The target was thymidine kinase from Planctomycetota.

Target sequence: MSGGAATPLSTGQNGRIEVIQGCMFSGKTEELIARLRDARAAGRRVVACKHSIDDRYDPDHLITHTRERFDAIRAASAEAIERGAADAEVLGIDEGHFFGLPLVAVARRLAAGGRRVIVVGLEHDAWGRPFDPMPQLAELALHVVSKRCPCTVCGAAAMFTQRMVPVTDRCMVGGVGDYEPRCRAHFEPLPPPP

Starting binder sequence: MSEELKGKLPEQVDLKGYRIRVYSFQGKYYISARKGDKAFMQEITEEEYKELAKAVKSNDPELLAKLYSFVKSLDDAGAYYGN

The predicted pose of the binder on its target:
């Protein structure tokens, strides 16, 4: 039995994993923020996280293409997410693809502990390959939402993130303006860096 | 592309260094703009789409100025690409 002074986690919430996926500009982060705001409005303790590797514009917030903002902590690893979760009943993880496969185990543990874990990430990397850990998280998720936006070339549904300038590394950390959403027909991946 | 939804070619114009496109997609409406290394795409209302699409197709300087003002305001407000 816990005898600590800490606020106990609610046992009335069903622990679960939810996944929001899609290419850049698909509205993934907007969907996450909407869910986190709804949970907070319902009285839940909410924490949002983003990867510290992508701190180019606002390291302390989630920001959408519609300029919505939500306070977030920075994490350099999946384990740091777990430490930063505190007593959160709902945990939102943006850019889950940057955390790698360790995020699968962390998300599973947090959900087993009764928390609602919402992970956002890219379905495909800049070379069109599935972006681990997103497929693995999708297999564990209670539900998966795939967000789509128009291909910049033809207006059909985009599911790939087209790099517009040469890549300097494989992790897709670069200027946000370096990418456009593309459908399969108009997705032309650049060579990976050596 | 068996799962690709049929799309419409976007209306496009180059204006003061921006490549601007407007889209109608699955009952929603979008604008995108690219200037150098900076790009964004944002959902817009149907009313905005009707006005902006008209401006994109126009040679009317007044309509183009309104289009530019709209795009510039998004750019200045930090219209981020998020995810």

All structures were generated computationally, and the effects on binding were predicted from them rather than measured.

## Round 1: N83D

The N83D variant of the binder was predicted to keep its affinity. The terminal asparagine had lain against target K28 and T29, hydrogen-bonding to T29 and D94. Aspartate instead bonded to the backbone of target F25, G27 and K28 and formed a salt bridge with that lysine. One polar arrangement apparently matched the other, and N83 stayed.

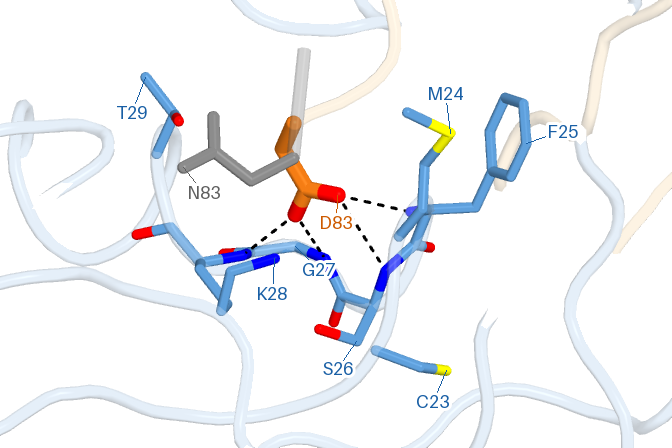
N83D beside target residues C23 to T29, with the old side chain gray, the new one orange and the target's residues blue. Dashes in these pictures mark polar contacts in a single prediction; some don't hold up in repeat predictions, and the text doesn't count them.

## Round 2: F25Q

F25Q was computed to be strongly destabilizing for binding. On the binder's second strand, F25 had rested against target R148, C149, P150, A156 and A157. The variant could not be placed reliably, suggesting that a flexible amide was a poor substitute for a ring on this largely nonpolar patch.

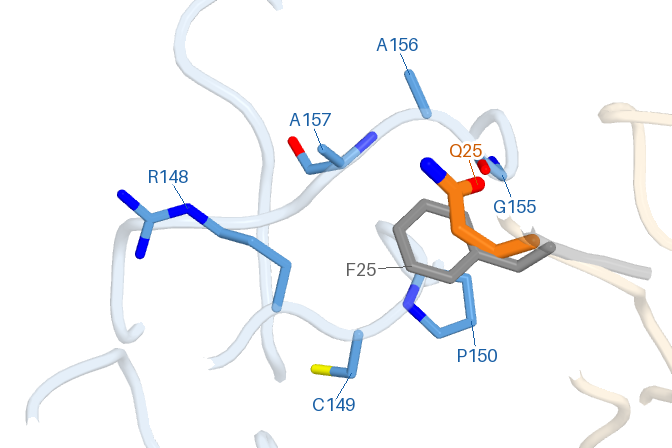
F25Q laid onto the earlier design's pose, with target R148 to P150 and G155 to A157.

## Round 3: M41Q

M41Q was likely very detrimental to binding, relative to the working design. Methionine had reached from the binder's fourth strand to target F25, C149, P150 and P181. Glutamine gave no convincing binding mode despite its similar length, probably because burying an amide among hydrophobic groups is costly.

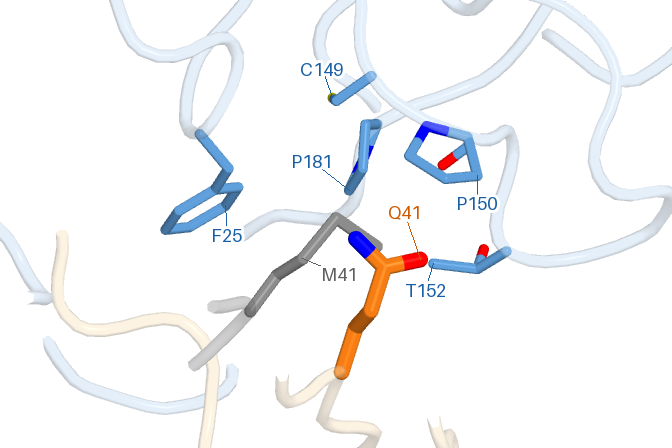
M41Q with target F25, C149, P150, T152 and P181.

## Round 4: D37R

D37R was predicted to make the binder more potent, and it entered the working design. The loop aspartate had grazed target G177 and D178, while arginine brushed V176 and G177. Such light contacts explained little, but replacing a negative charge with a positive one near target D178 plausibly helped.

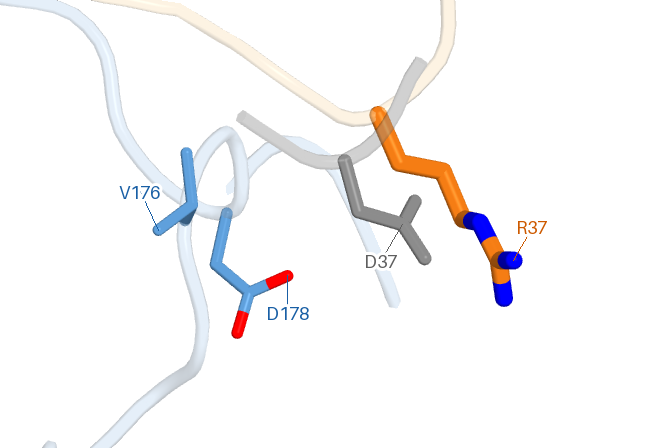
D37R near target V176 and D178.

## Round 5: F25Y

Within the binder, F25Y sharply decreased predicted affinity. Phenylalanine had covered target R148, C149, P150 and A157, whereas tyrosine left the binder's placement uncertain. Aromaticity alone was evidently insufficient, and the added hydroxyl may have lacked room or a hydrogen-bonding partner.

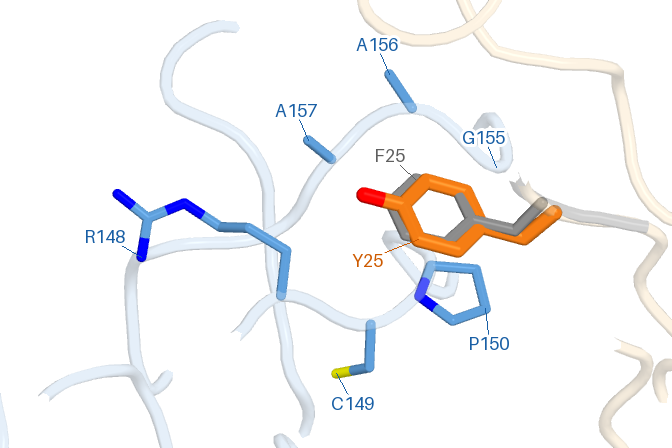
F25Y with target R148 to P150 and G155 to A157.

## Round 6: K8L

Against the working design, K8L was expected to lose on binding. The loop lysine had skimmed target C154 and G155; leucine skimmed only C154, while binder Y23 gained contact with target G155. These small shifts did not explain the loss. K8 was retained.

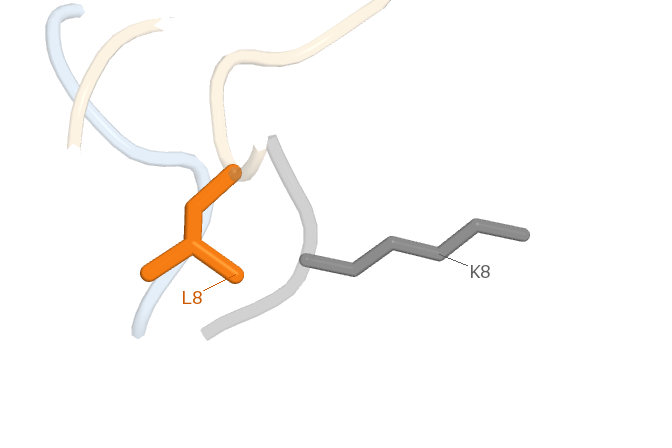
K8L with the old binder laid onto the new pose and no target residue near enough to draw.

## Round 7: Y23L

The Y23L variant held roughly the same modelled affinity. On the binder's second strand, tyrosine had contacted target P150 and T152, and leucine kept only P150. Binder P10 gained target V153, binder M41 lost target C149, and binder R34 exchanged its hydrogen bond to the target G177 backbone for packing against M164. The changes may have cancelled out, and Y23 stayed.

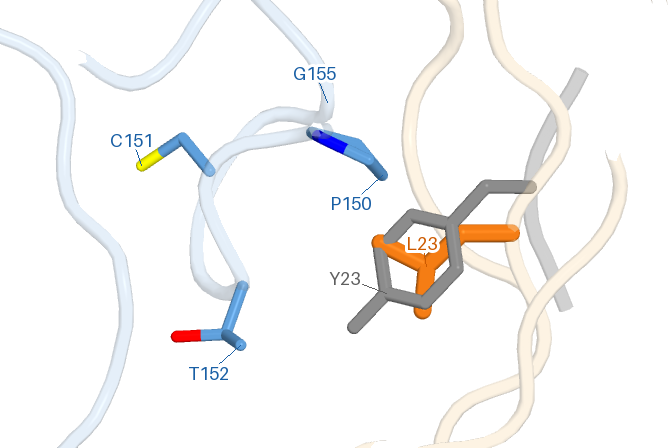
Y23L with target P150, C151, T152 and G155.

## Round 8: L5E

For L5E, the computed verdict was stabilizing for binding, and the mutation was carried forward. Leucine and glutamate alike made only glancing contact with target A156, so the contacts offered no explanation. A charged side chain may simply have suited this peripheral loop better.

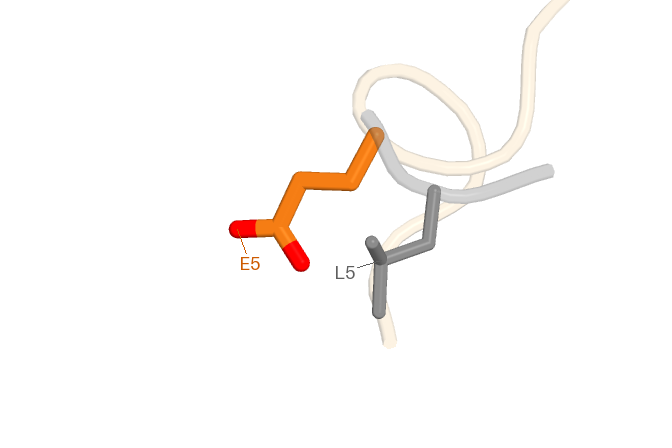
L5E with the old binder laid onto the new pose and no target residue within drawing distance.

## Round 9: A39F

A39F was predicted to be highly beneficial for binding and joined the working design. Alanine, on the binder's fourth strand, had scarcely reached target G177. Phenylalanine nestled against target F25, T152, G177, E180 and P181, probably filling vacant space and extending the hydrophobic contact made by binder M41. The gain came even though binder E43 now lay near the like-charged target E30.

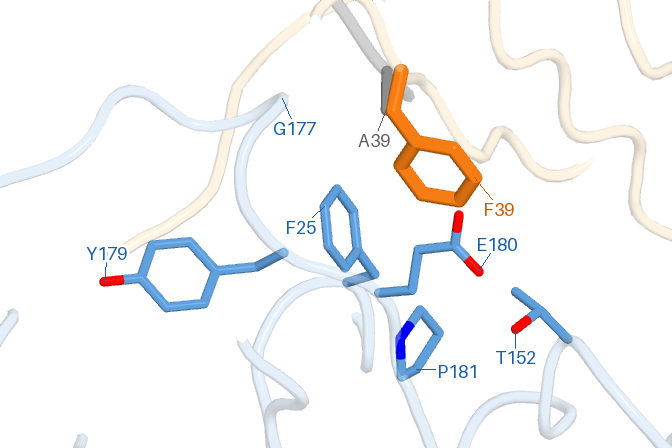
A39F with target F25, T152, G177 and Y179 to P181.

## Round 10: Y81D

Y81D was expected to leave the binder about equally potent. This loop position switched from contacting target I63 to contacting H65, and binder E43 no longer sat close to target E30. Reduced repulsion may have offset the lost hydrophobic contact. The working design was unchanged.

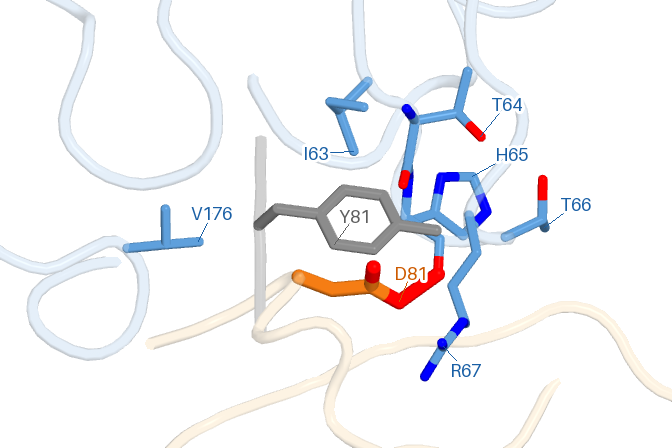
Y81D with target I63 to R67 and V176.

## Round 11: Q42H

The Q42H mutation did not appreciably alter predicted affinity. Histidine, on the binder's fourth strand, settled against target H65, which glutamine had only brushed, and binder E43 again parted from target E30. Neither change seemed to count for much, so Q42 remained.

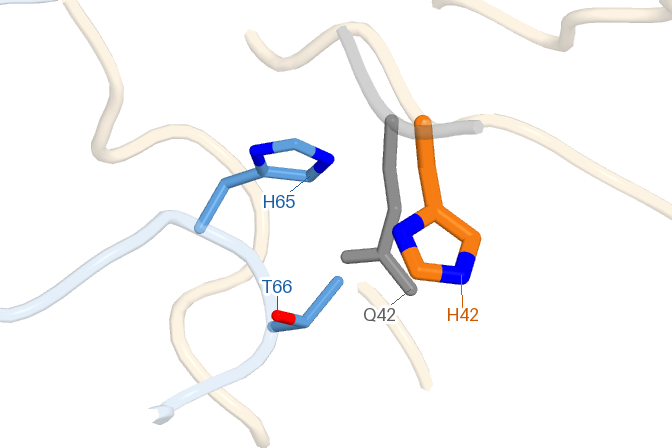
Q42H beside target H65 and T66.

## Round 12: Q26I

Q26I likely tied with the working design on binding and was set aside. The loop glutamine had just reached target A157, while isoleucine found no lasting partner. The close approach of binder E43 to target E30 also disappeared. Unlike its neighbour F25, binder Q26 appeared to contribute little.

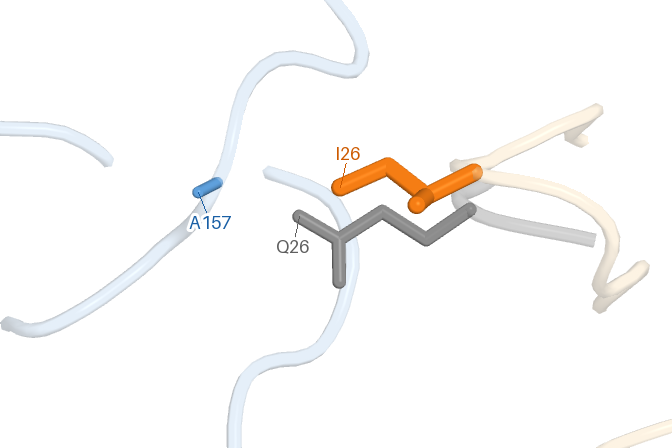
Q26I near target A157.

## Round 13: G78D

The G78D variant retained about the same computed affinity and was not adopted. The loop glycine had made no consistent target contact, and aspartate merely grazed target H65, probably too lightly to matter. Binder E43 again lay clear of target E30.

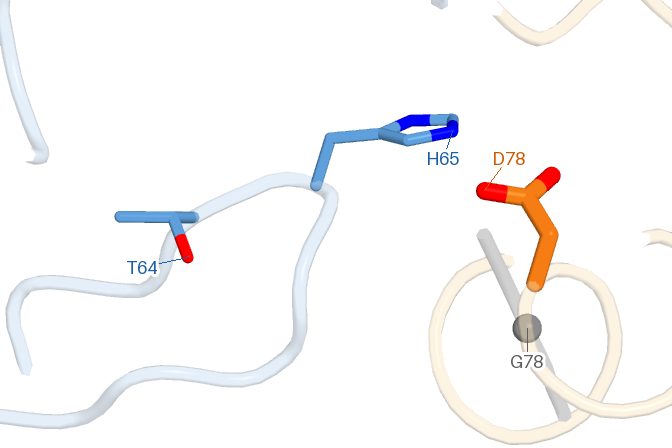
G78D near target T64 and H65.

## Round 14: Y81V

Y81V came out neutral for binding in the predictions. Valine gave up tyrosine's packing against target I63 for faint contacts with Y57, H65 and V176. Binder Y80 picked up target V176, perhaps compensating, and binder E43 drew away from target E30. Y81 stayed.

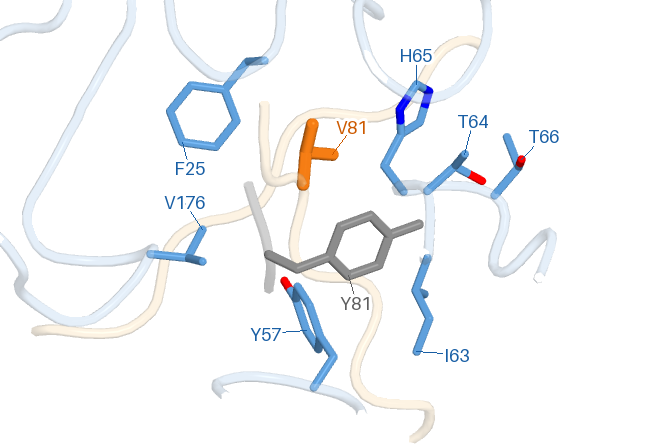
Y81V with target F25, Y57, I63 to T66 and V176.

## Round 15: F39K

F39K was predicted to be severely detrimental to binding. The ring had been seated among target F25, T152, G177, E180 and P181, but lysine yielded no dependable complex. Even with target E180 nearby, this site seemed to need nonpolar bulk more than a complementary charge.

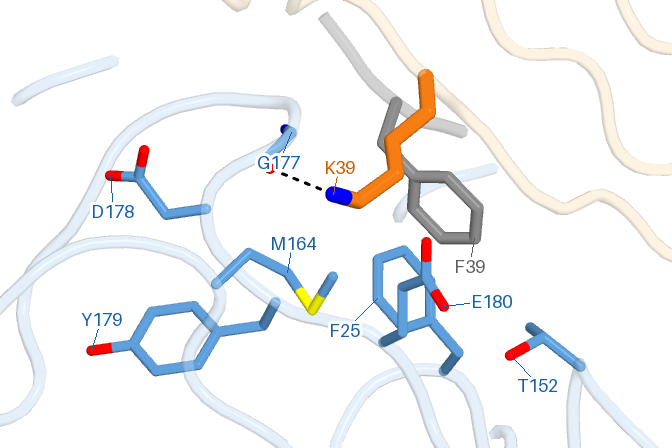
F39K with target F25, T152, M164 and G177 to E180.

## Round 16: Y81M

Y81M left the binder's modelled potency about level and was not kept. Methionine leaned on target Y57, whereas tyrosine had leaned on I63. With aspartate and valine also tolerated, this loop position appeared to have little chemical preference.

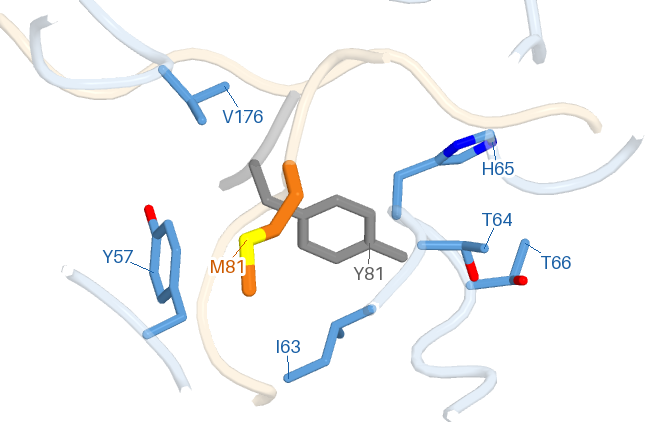
Y81M with target Y57, I63 to T66 and V176.

## Round 17: K8H

K8H made no real difference to predicted affinity, and lysine stayed. Histidine preserved the light contacts with target C154 and G155, while binder P10 gained target V153. Given the loss with leucine, this loop position may prefer a polar side chain.

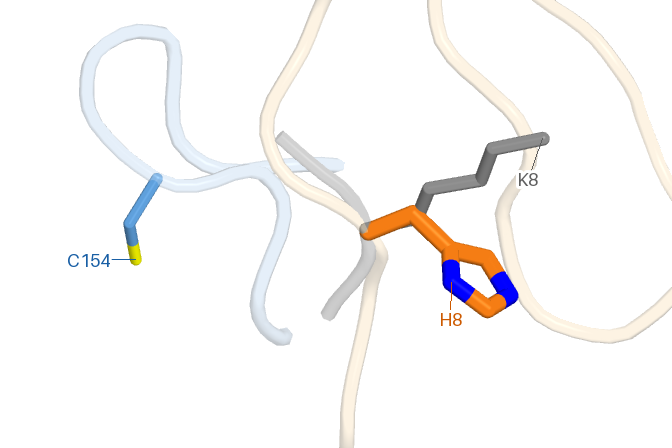
K8H near target C154.

## The resulting design

The best design of the series carried L5E+D37R+A39F. It was predicted to bind far better than the start, with a confidently modelled interface.

Final binder sequence: MSEEEKGKLPEQVDLKGYRIRVYSFQGKYYISARKGRKFFMQEITEEEYKELAKAVKSNDPELLAKLYSFVKSLDDAGAYYGN

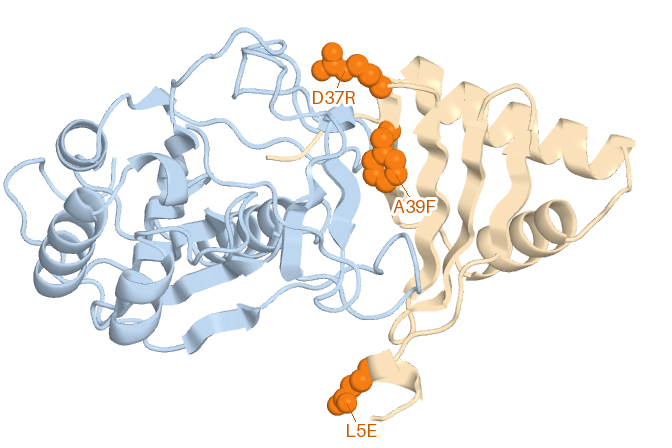
The whole final complex, with the target pale blue, the binder pale orange and the L5E+D37R+A39F side chains as orange spheres.

For this target, the predictions favored a hydrophobic core presented by the binder's strands: phenylalanine at 25 over target R148 to P150, methionine at 41 against target F25, C149, P150 and P181, and phenylalanine at 39 against target F25, T152 and P181. Binder Y23 and Y30 flanked target P150, with leucine tolerated at 23, while binder L9 and P10 covered target C154.

Around that core, the predictions favored glutamate at binder position 5, a polar residue at 8 and arginine at 37, which formed a salt bridge with target D178 in the final model. Binder R34 likewise paired with target E180, and binder R21 hydrogen-bonded to the target T152 backbone, though neither was varied. Like charges persisted between binder K28 and target K147 and between binder E43 and target E30, but variants separating the latter pair brought no net predicted gain.

Binder positions 26, 42, 78, 81 and 83 accepted the substitutions tried. The changes to avoid, according to the predictions, were leucine at 8 and, above all, added polarity or charge at 25, 39 or 41, where even a hydroxyl on the binder's F25 was too much.